Biochemist: The target is a 2'-5' RNA ligase family protein, with this sequence: MYLVHTHLELPSGEELPQNIRALVRSAIVSRDLVEHVAVHPTPPSHLTLGFYLLTESLDEAEERAVRVCHRLLCDVPQLATARLTGAGVPLMPLAFAPHRVD

The starting nanobody, numbered sequentially along its chain, is: QWQLVESGGGLVQAGGSLRLSCTASGFTFSKYFMGWYRQTAGNEREWVALIFTSGGAIYADSVKGRFTISRDNAKNTVYLQMNSLKPEDTAVYYCTALKPGRKYYPSDGYWGQGTPVTVSS

The predicted pose of the binder on its target:
């Protein structure tokens, strides 16, 4: 399983809705082939989406994450003006992301 | 030193066609997703199309069926064929490059100057 982040930025003067987590989660459909989406808003205008993907390669996971992200731009009106500013795996997941000690 | 240079814009009547080109240099073109954004006067850049390294393409709903993105890796060039143009397609068109990977990769420095498209009614 791969974790791929996409980074979205709204235009100057536009803000993320308070319910952005619910909007994103409800917009994910089974044909996206996303196991889980983590939604990380950094108000007022930045959004990071973490896609958990079962693919045969990292390249395939990165393509799927960007494909689903752009579908969300089309299907979630509150994100229609957003710009994709980056995509990739987290740089330091242990230092910056929750980690289960098992 | 990498660059993106857009060309092919102009004035066209509604219903007409244009083909935009974007030539890249300074990076391994075949490893990048390539895309087009457009910006209307004084406002936001709107995503238009993206072509993956696999050759797969995705489009904004407003242009599906009318626009086609393609790439020629031998020429380091991405194209946007725009058919059935509407006045709403009037914008400055920018190409962009995205390298997915293990690093966060900001795209703000990877815009050219753009190519203006005006669609008259």
């Amino acid at each position: 399983m791969y974790l791929v982040h996409t980074h979205l930025e709204l235009p100057s003067g536009e803000e993320l809705p308070q319910n952005i987590r619910a909007l994103v989660r409800s917009a994910i459909v089974s044909r996206d082939l996303v196991e889980h989406v983590a939604v990380h808003p950094t108000p007022p205008s930045h959004l990071t989406l973490g896609f958990y993907l079962l693919t045969e390669s990292l390249d395939e996971a990165e393509e799927r994450a960007v494909r689903v992200c752009h579908r969300l731009l089309c299907d979630v009106p509150q994100l229609a003006t957003a710009r994709l500013t980056g995509a990739g795996v987290p740089l330091m997941p242990l230092a910056f992301a929750p980690h289960r000690v098992d | 030193q990498w660059q993106l240079v857009e060309s092919g814009g102009g004035l066209v009547q509604a219903g007409g066609s244009l083909r935009l080109s974007c030539t890249a240099s300074g990076f391994t073109f075949s490893k990048y997703f390539m895309g087009w954004y457009r910006q209307t006067a004084g406002n936001e850049r709107e995503w238009v199309a993206l072509i993956f390294t696999s050759g797969g393409a995705i489009y904004a709903d407003s242009v599906k069926g009318r626009f086609t993105i393609s790439r020629d890796n031998a020429k380091n060039t991405v194209y946007l064929q725009m058919n059935s143009l509407k006045p709403e397609d009037t914008a400055v068109y920018y190409c962009t490059a995205l390298k997915p990977g293990r690093k966060y990769y900001p795209s703000d420095g990877y815009w050219g100057q753009g190519t203006p498209v005006t669609v008259s009614s």

Structural biologist: All structures and binding effects here are model predictions, so experiments might show something different.

Biochemist: Which direction does binding move with the binder swaps F33→I + P100→N?

Structural biologist: Sharply downward, in the prediction. F33 in CDR1 rests against the target's helical E63 and V66, and P100 in CDR3 against its E62. The candidate has no reliable placement, and neither swap can be blamed alone. The starting design remains the template, meaning the best design so far, from which each candidate is made.

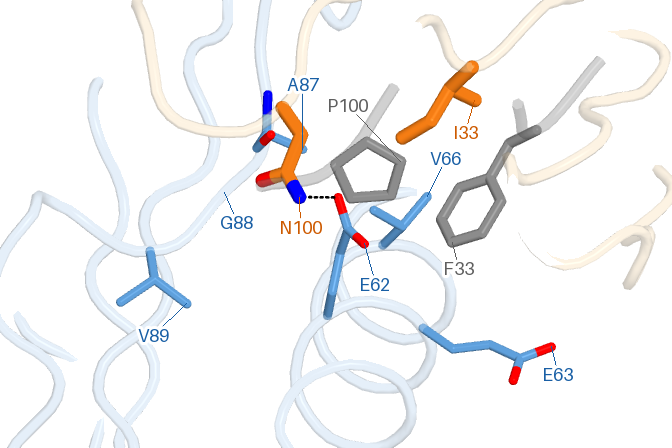
F33→I + P100→N near target E62, E63 and V66, with old side chains gray, new ones orange and target residues blue. These views use one predicted model apiece and draw its polar contacts as dashes; some don't hold up in repeat predictions, and the text doesn't count them.

Biochemist: True or false: G56→N + I58→P makes the nanobody a weaker binder.

Structural biologist: True, it is predicted to be much weaker. In CDR2, G56 grazes target R67, while I58 lies against target R67 and H70. No trustworthy pose emerges. Proline may distort the backbone, or asparagine may crowd a spot that suits glycine.

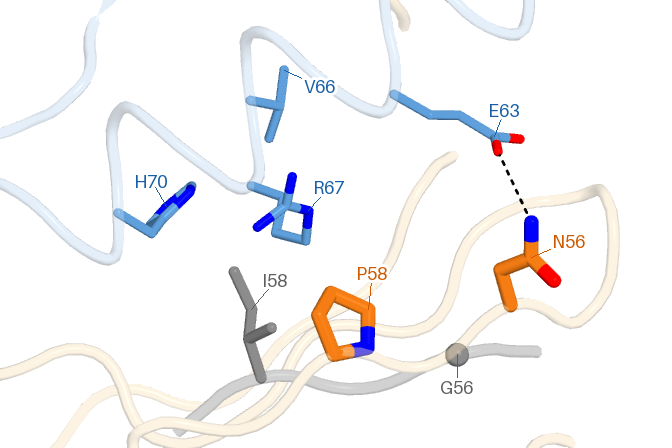
G56→N + I58→P with target R67 and H70.

Biochemist: Is the Y104→L + Y105→T candidate a stronger binder than the template?

Structural biologist: No, it is modelled as far weaker. In CDR3, Y104 leans on target H7, and Y105 brushes target T85 and G86. With both rings replaced, the binding geometry is uncertain, so the contacts cannot say which swap matters.

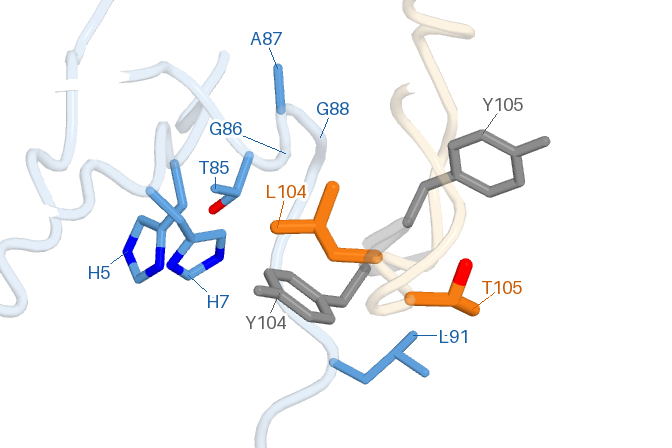
Y104→L + Y105→T with target H7, T85 and G86.

Biochemist: Which way does binding go with R102→S + Y105→R?

Structural biologist: Predicted binding goes down. R102 in CDR3 lightly touches target L58, E62, V89 and P90, and Y105 skims target T85 and G86. Neither replacement holds a steady contact, so the new arginine apparently cannot stand in for the old one.

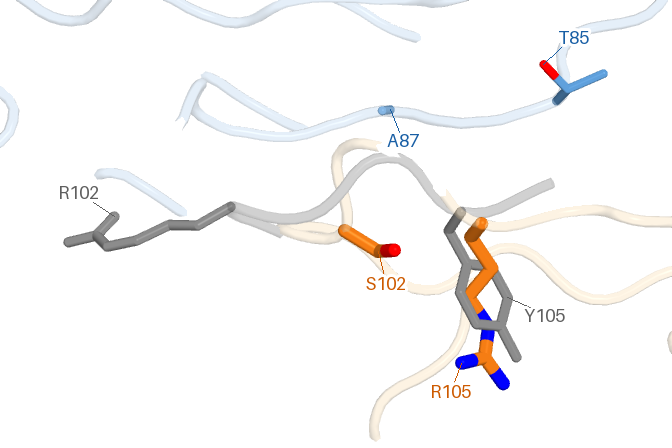
R102→S + Y105→R near target T85 and A87, with the old binder overlaid on the new pose.

Biochemist: True or false: Y104→G weakens binding.

Structural biologist: False, predicted binding strengthens, and this becomes the template. The tyrosine's contact with target H7 gives way to a light touch on the target's loop residues V89 and L91. Binder P100 now meets target A87, and binder S107 hydrogen-bonds to that residue's backbone. Glycine may let CDR3 settle more comfortably. That seems to outweigh two framework changes: E44 leaves target P11, and R45 approaches the like-charged target R83.

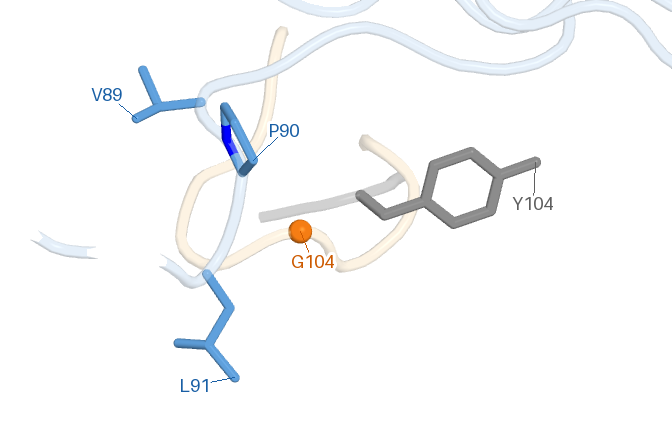
Y104→G near target V89, P90 and L91, with the old binder overlaid on the new pose.

Biochemist: Does G101→Y give a stronger binder than this template?

Structural biologist: Yes, stronger by prediction, and the swap is kept. This CDR3 position retains its backbone hydrogen bonds to target A87 and V89. The new ring lies against target H7, A87, G88 and V89 and adds a hydrogen bond to H7, which binder P106 now also touches. The binder's recent P100 and S107 contacts with target A87 disappear, as does its E44 contact with target T81. Tyrosine probably more than compensates by covering strand surface that glycine leaves bare.

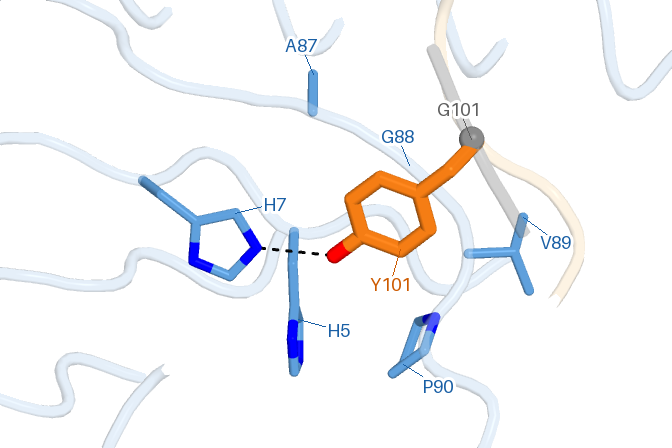
G101→Y with target H7, A87, G88 and V89.

Biochemist: Where does P100→A + Y101→F take binding?

Structural biologist: Steeply downward in the model, with no dependable pose. Alanine lacks the rigid proline ring that meets target E62, and phenylalanine lacks the hydroxyl for bonding to target H7. Either loss, or both, could be responsible.

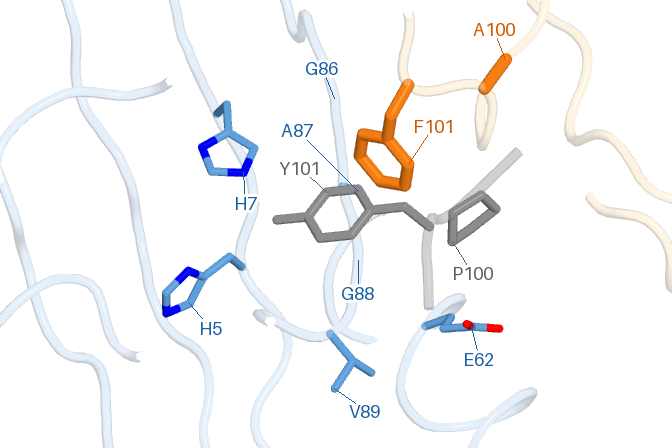
P100→A + Y101→F laid onto the template's pose, near target H7, E62 and V89.

Biochemist: True or false: F52→Y makes a weaker binder.

Structural biologist: True, the computed binding is much weaker. F52 in CDR2 sits against the target's helical E63, V66 and R67. The candidate cannot be placed with confidence, but the only addition is a hydroxyl, which suggests a site with no room or bonding partner for it.

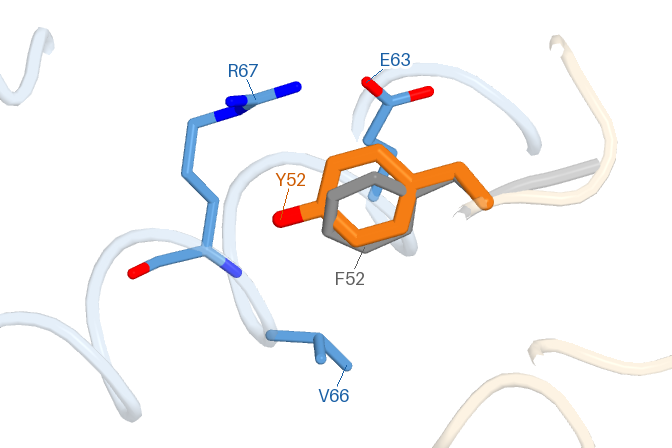
F52→Y laid onto the template's pose, near target E63, V66 and R67.

Biochemist: Is the F33→R candidate stronger than the template?

Structural biologist: No, it is expected to be far weaker. Binder F33 covers target E62, E63 and V66. Arginine might seem a match for the glutamates, yet it yields no convincing pose. The patch probably prefers a flat, nonpolar ring over the valine and the glutamates' carbon stems.

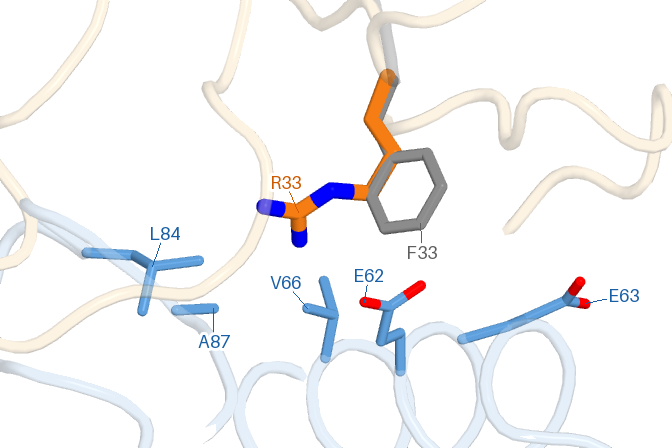
F33→R laid onto the template's pose, near target E62, E63 and V66.

Biochemist: Which direction does binding move with D108→N?

Structural biologist: Nowhere; the prediction stays about flat, and the template keeps D108. This CDR3 residue trades a salt bridge with target R83 for glancing contacts with target T85, G86 and A87, while binder L98 leaves target L84. The bridge may be worth little overall, as is common when water competes for the charges.

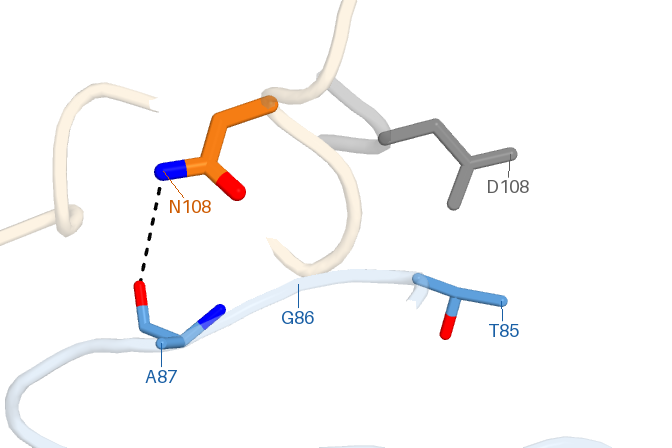
D108→N near target T85, G86 and A87, with the old binder overlaid on the new pose.

Biochemist: True or false: R102→S + P106→G weakens binding.

Structural biologist: True, and the predicted drop is large. In the template's CDR3, R102 lies against target L58 and forms salt bridges with target D59 and E62, while P106 meets target H7. Serine only grazes target A87, and glycine has no lasting contact. The pose shifts, binder Y101 loses target H7, and binder W47 loses target L73. Lost charge pairing and a looser loop could both contribute.

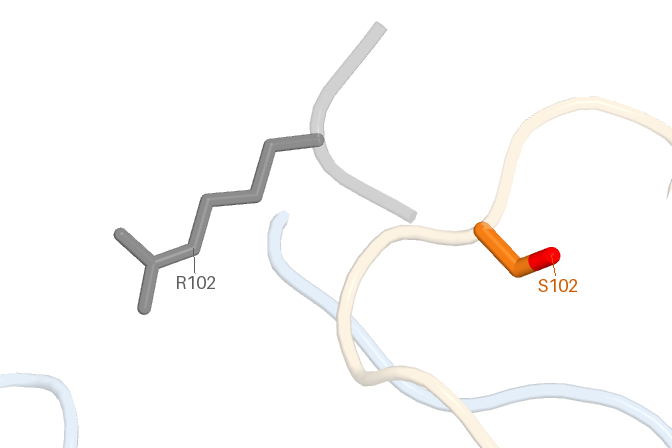
R102→S, with the old binder overlaid on the new pose.

Biochemist: Does the F33→H candidate bind more strongly than the template?

Structural biologist: No, much more weakly in the model. Histidine touches and hydrogen-bonds to target E62 but gives up target E63 and V66. Binder L98 picks up that valine, yet binder Y101 loses target H7 and binder D61 loses target C74. A polar bond seems a poor exchange for phenylalanine's broader coverage.

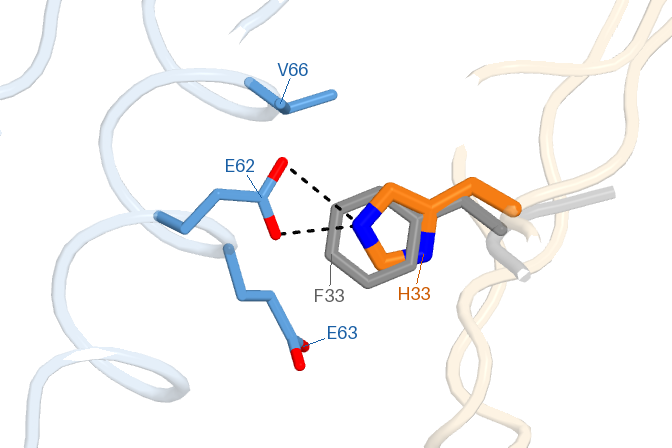
F33→H with target E62, E63 and V66.

Biochemist: Which way does F33→E move binding?

Structural biologist: Far downward, by prediction, leaving no credible pose. The swap removes the ring from target V66 and would put a negative charge beside target E62 and E63, so repulsion probably compounds the lost hydrophobic contact.

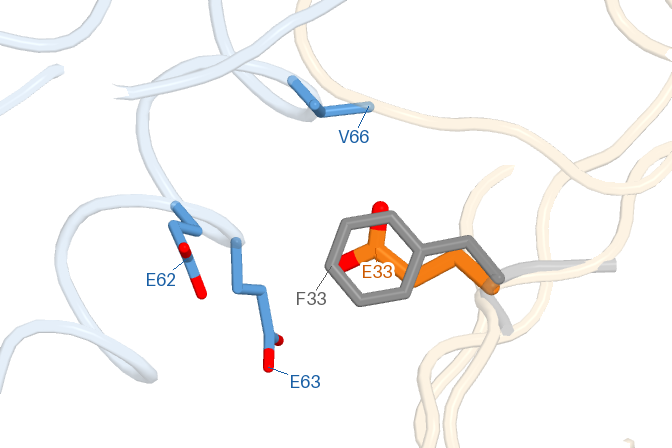
F33→E laid onto the template's pose, near target E62, E63 and V66.

Biochemist: True or false: L98→F + G109→S makes a weaker binder.

Structural biologist: False, it is modelled as stronger, and both CDR3 swaps enter the template. L98 contacts target L84 and G86, whereas F98 contacts target L84 and A87. G109 brushes target T85, but serine has no stable partner. In the framework, R45 is no longer near the like-charged target R83, and W47 loses target L73 and C74. The larger ring may suit the nonpolar strand residues, though neither swap is tested alone.

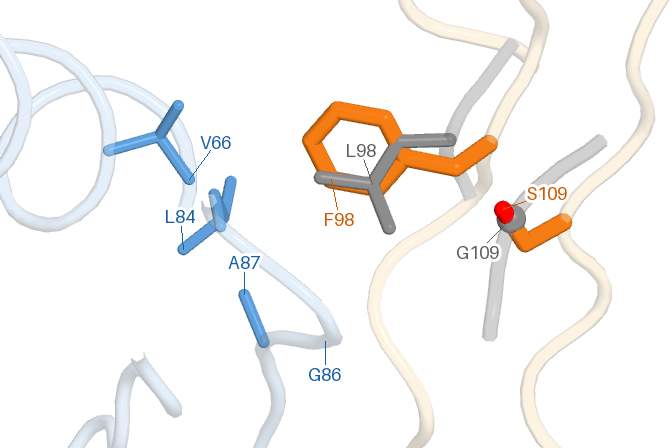
L98→F + G109→S with target V66, L84, G86 and A87.

Biochemist: Is F33→Y + S54→H stronger than that template?

Structural biologist: No, far weaker in the prediction, and its placement is unresolved. Binder F33 now rests on target E62 and V66, and S54 in CDR2 hydrogen-bonds to target E63. Both replacements are bulkier, so either might crowd the helix.

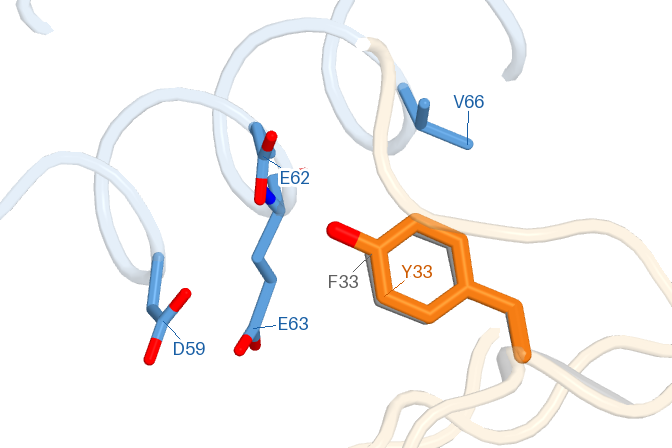
F33→Y laid onto the template's pose, near target D59, E62, E63 and V66.

Biochemist: Where does binding go with F33→H on the current template?

Structural biologist: Well downward again, as computed. Histidine hydrogen-bonds to target E62 but loses target V66, and binder R102 loses its salt bridge to that same glutamate. Binder W47 and W111 gain contacts with target C74 and R83 respectively, while binder R45 moves back near that arginine. Both histidine candidates lose this position's valine contact, which points to a need for a hydrophobic ring.

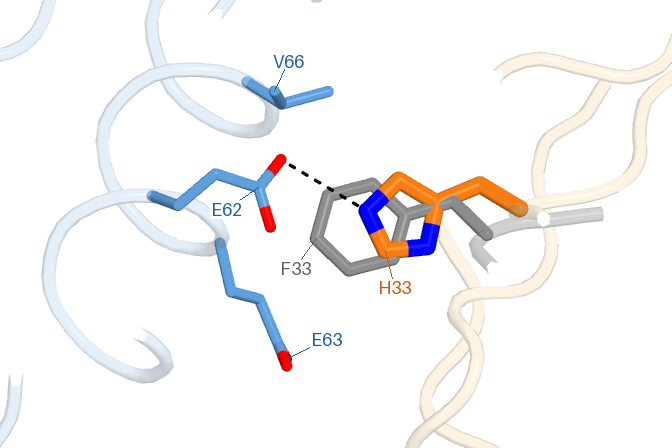
F33→H beside target E62, E63 and V66.

Biochemist: True or false: Y101→M weakens binding.

Structural biologist: True, it is predicted to be weaker. Methionine preserves the backbone hydrogen bonds to target A87 and V89, but loses the hydrogen bond to target H7 and the ring's close fit. So the tyrosine side chain appears to add something beyond backbone pairing.

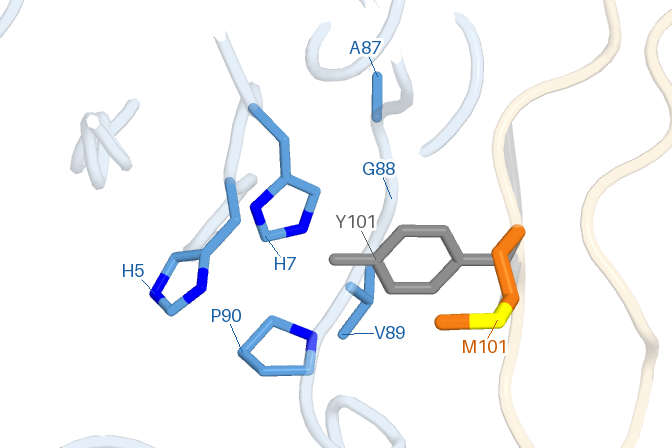
Y101→M with target H7, A87, G88 and V89.

Biochemist: Is the F98→M + P100→A candidate stronger than the template?

Structural biologist: No, its modelled binding is much weaker, with no reliable pose. Binder F98 lies against target L84 and A87, and binder P100 against target E62. Replacing both rings may reduce contact and loosen CDR3. Both candidates containing P100→A fare badly, but each carries another swap.

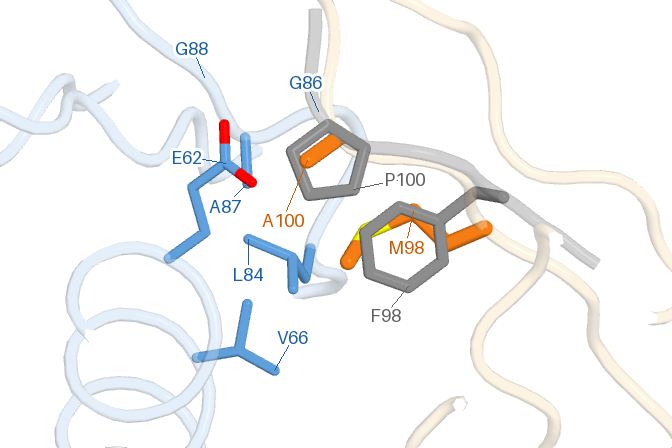
F98→M + P100→A with target E62, L84 and A87.

Biochemist: Which design ranks highest overall?

Structural biologist: The one carrying L98→F + G101→Y + Y104→G + G109→S, which has a confidently modelled interface and is predicted to bind far better than the start. Its sequence is: QWQLVESGGGLVQAGGSLRLSCTASGFTFSKYFMGWYRQTAGNEREWVALIFTSGGAIYADSVKGRFTISRDNAKNTVYLQMNSLKPEDTAVYYCTAFKPYRKGYPSDSYWGQGTPVTVSS

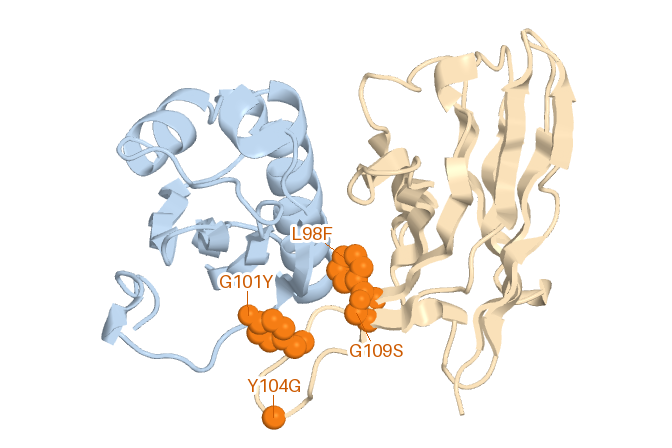
The whole final complex, with the target pale blue, the binder pale orange and side chains that differ from the start as orange spheres.

Biochemist: What does this target want from a binder?

Structural biologist: Along the target's helix, the predictions favor phenylalanines at binder positions 33 and 52, both against target V66. Around them, the binder's small polar S54 bonds to target E63, and its hydrophobic I58 and W47 meet target H70, though their separate contributions are untested.

In CDR3, they favor tyrosine at 101, which reaches target H7 while its backbone pairs with target A87 and V89, and glycine over tyrosine at 104. Paired swaps give less direct support to an aromatic F98 against target L84 and A87, a rigid proline at 100 and 106, and a positive R102 beside target D59 and E62. The charge on binder D108 seems dispensable.

The predictions argue against charged residues or histidine at binder position 33, an added hydroxyl at 52 and methionine at 101. More tentatively, they disfavor proline at 58 and extra bulk at 54 or 56.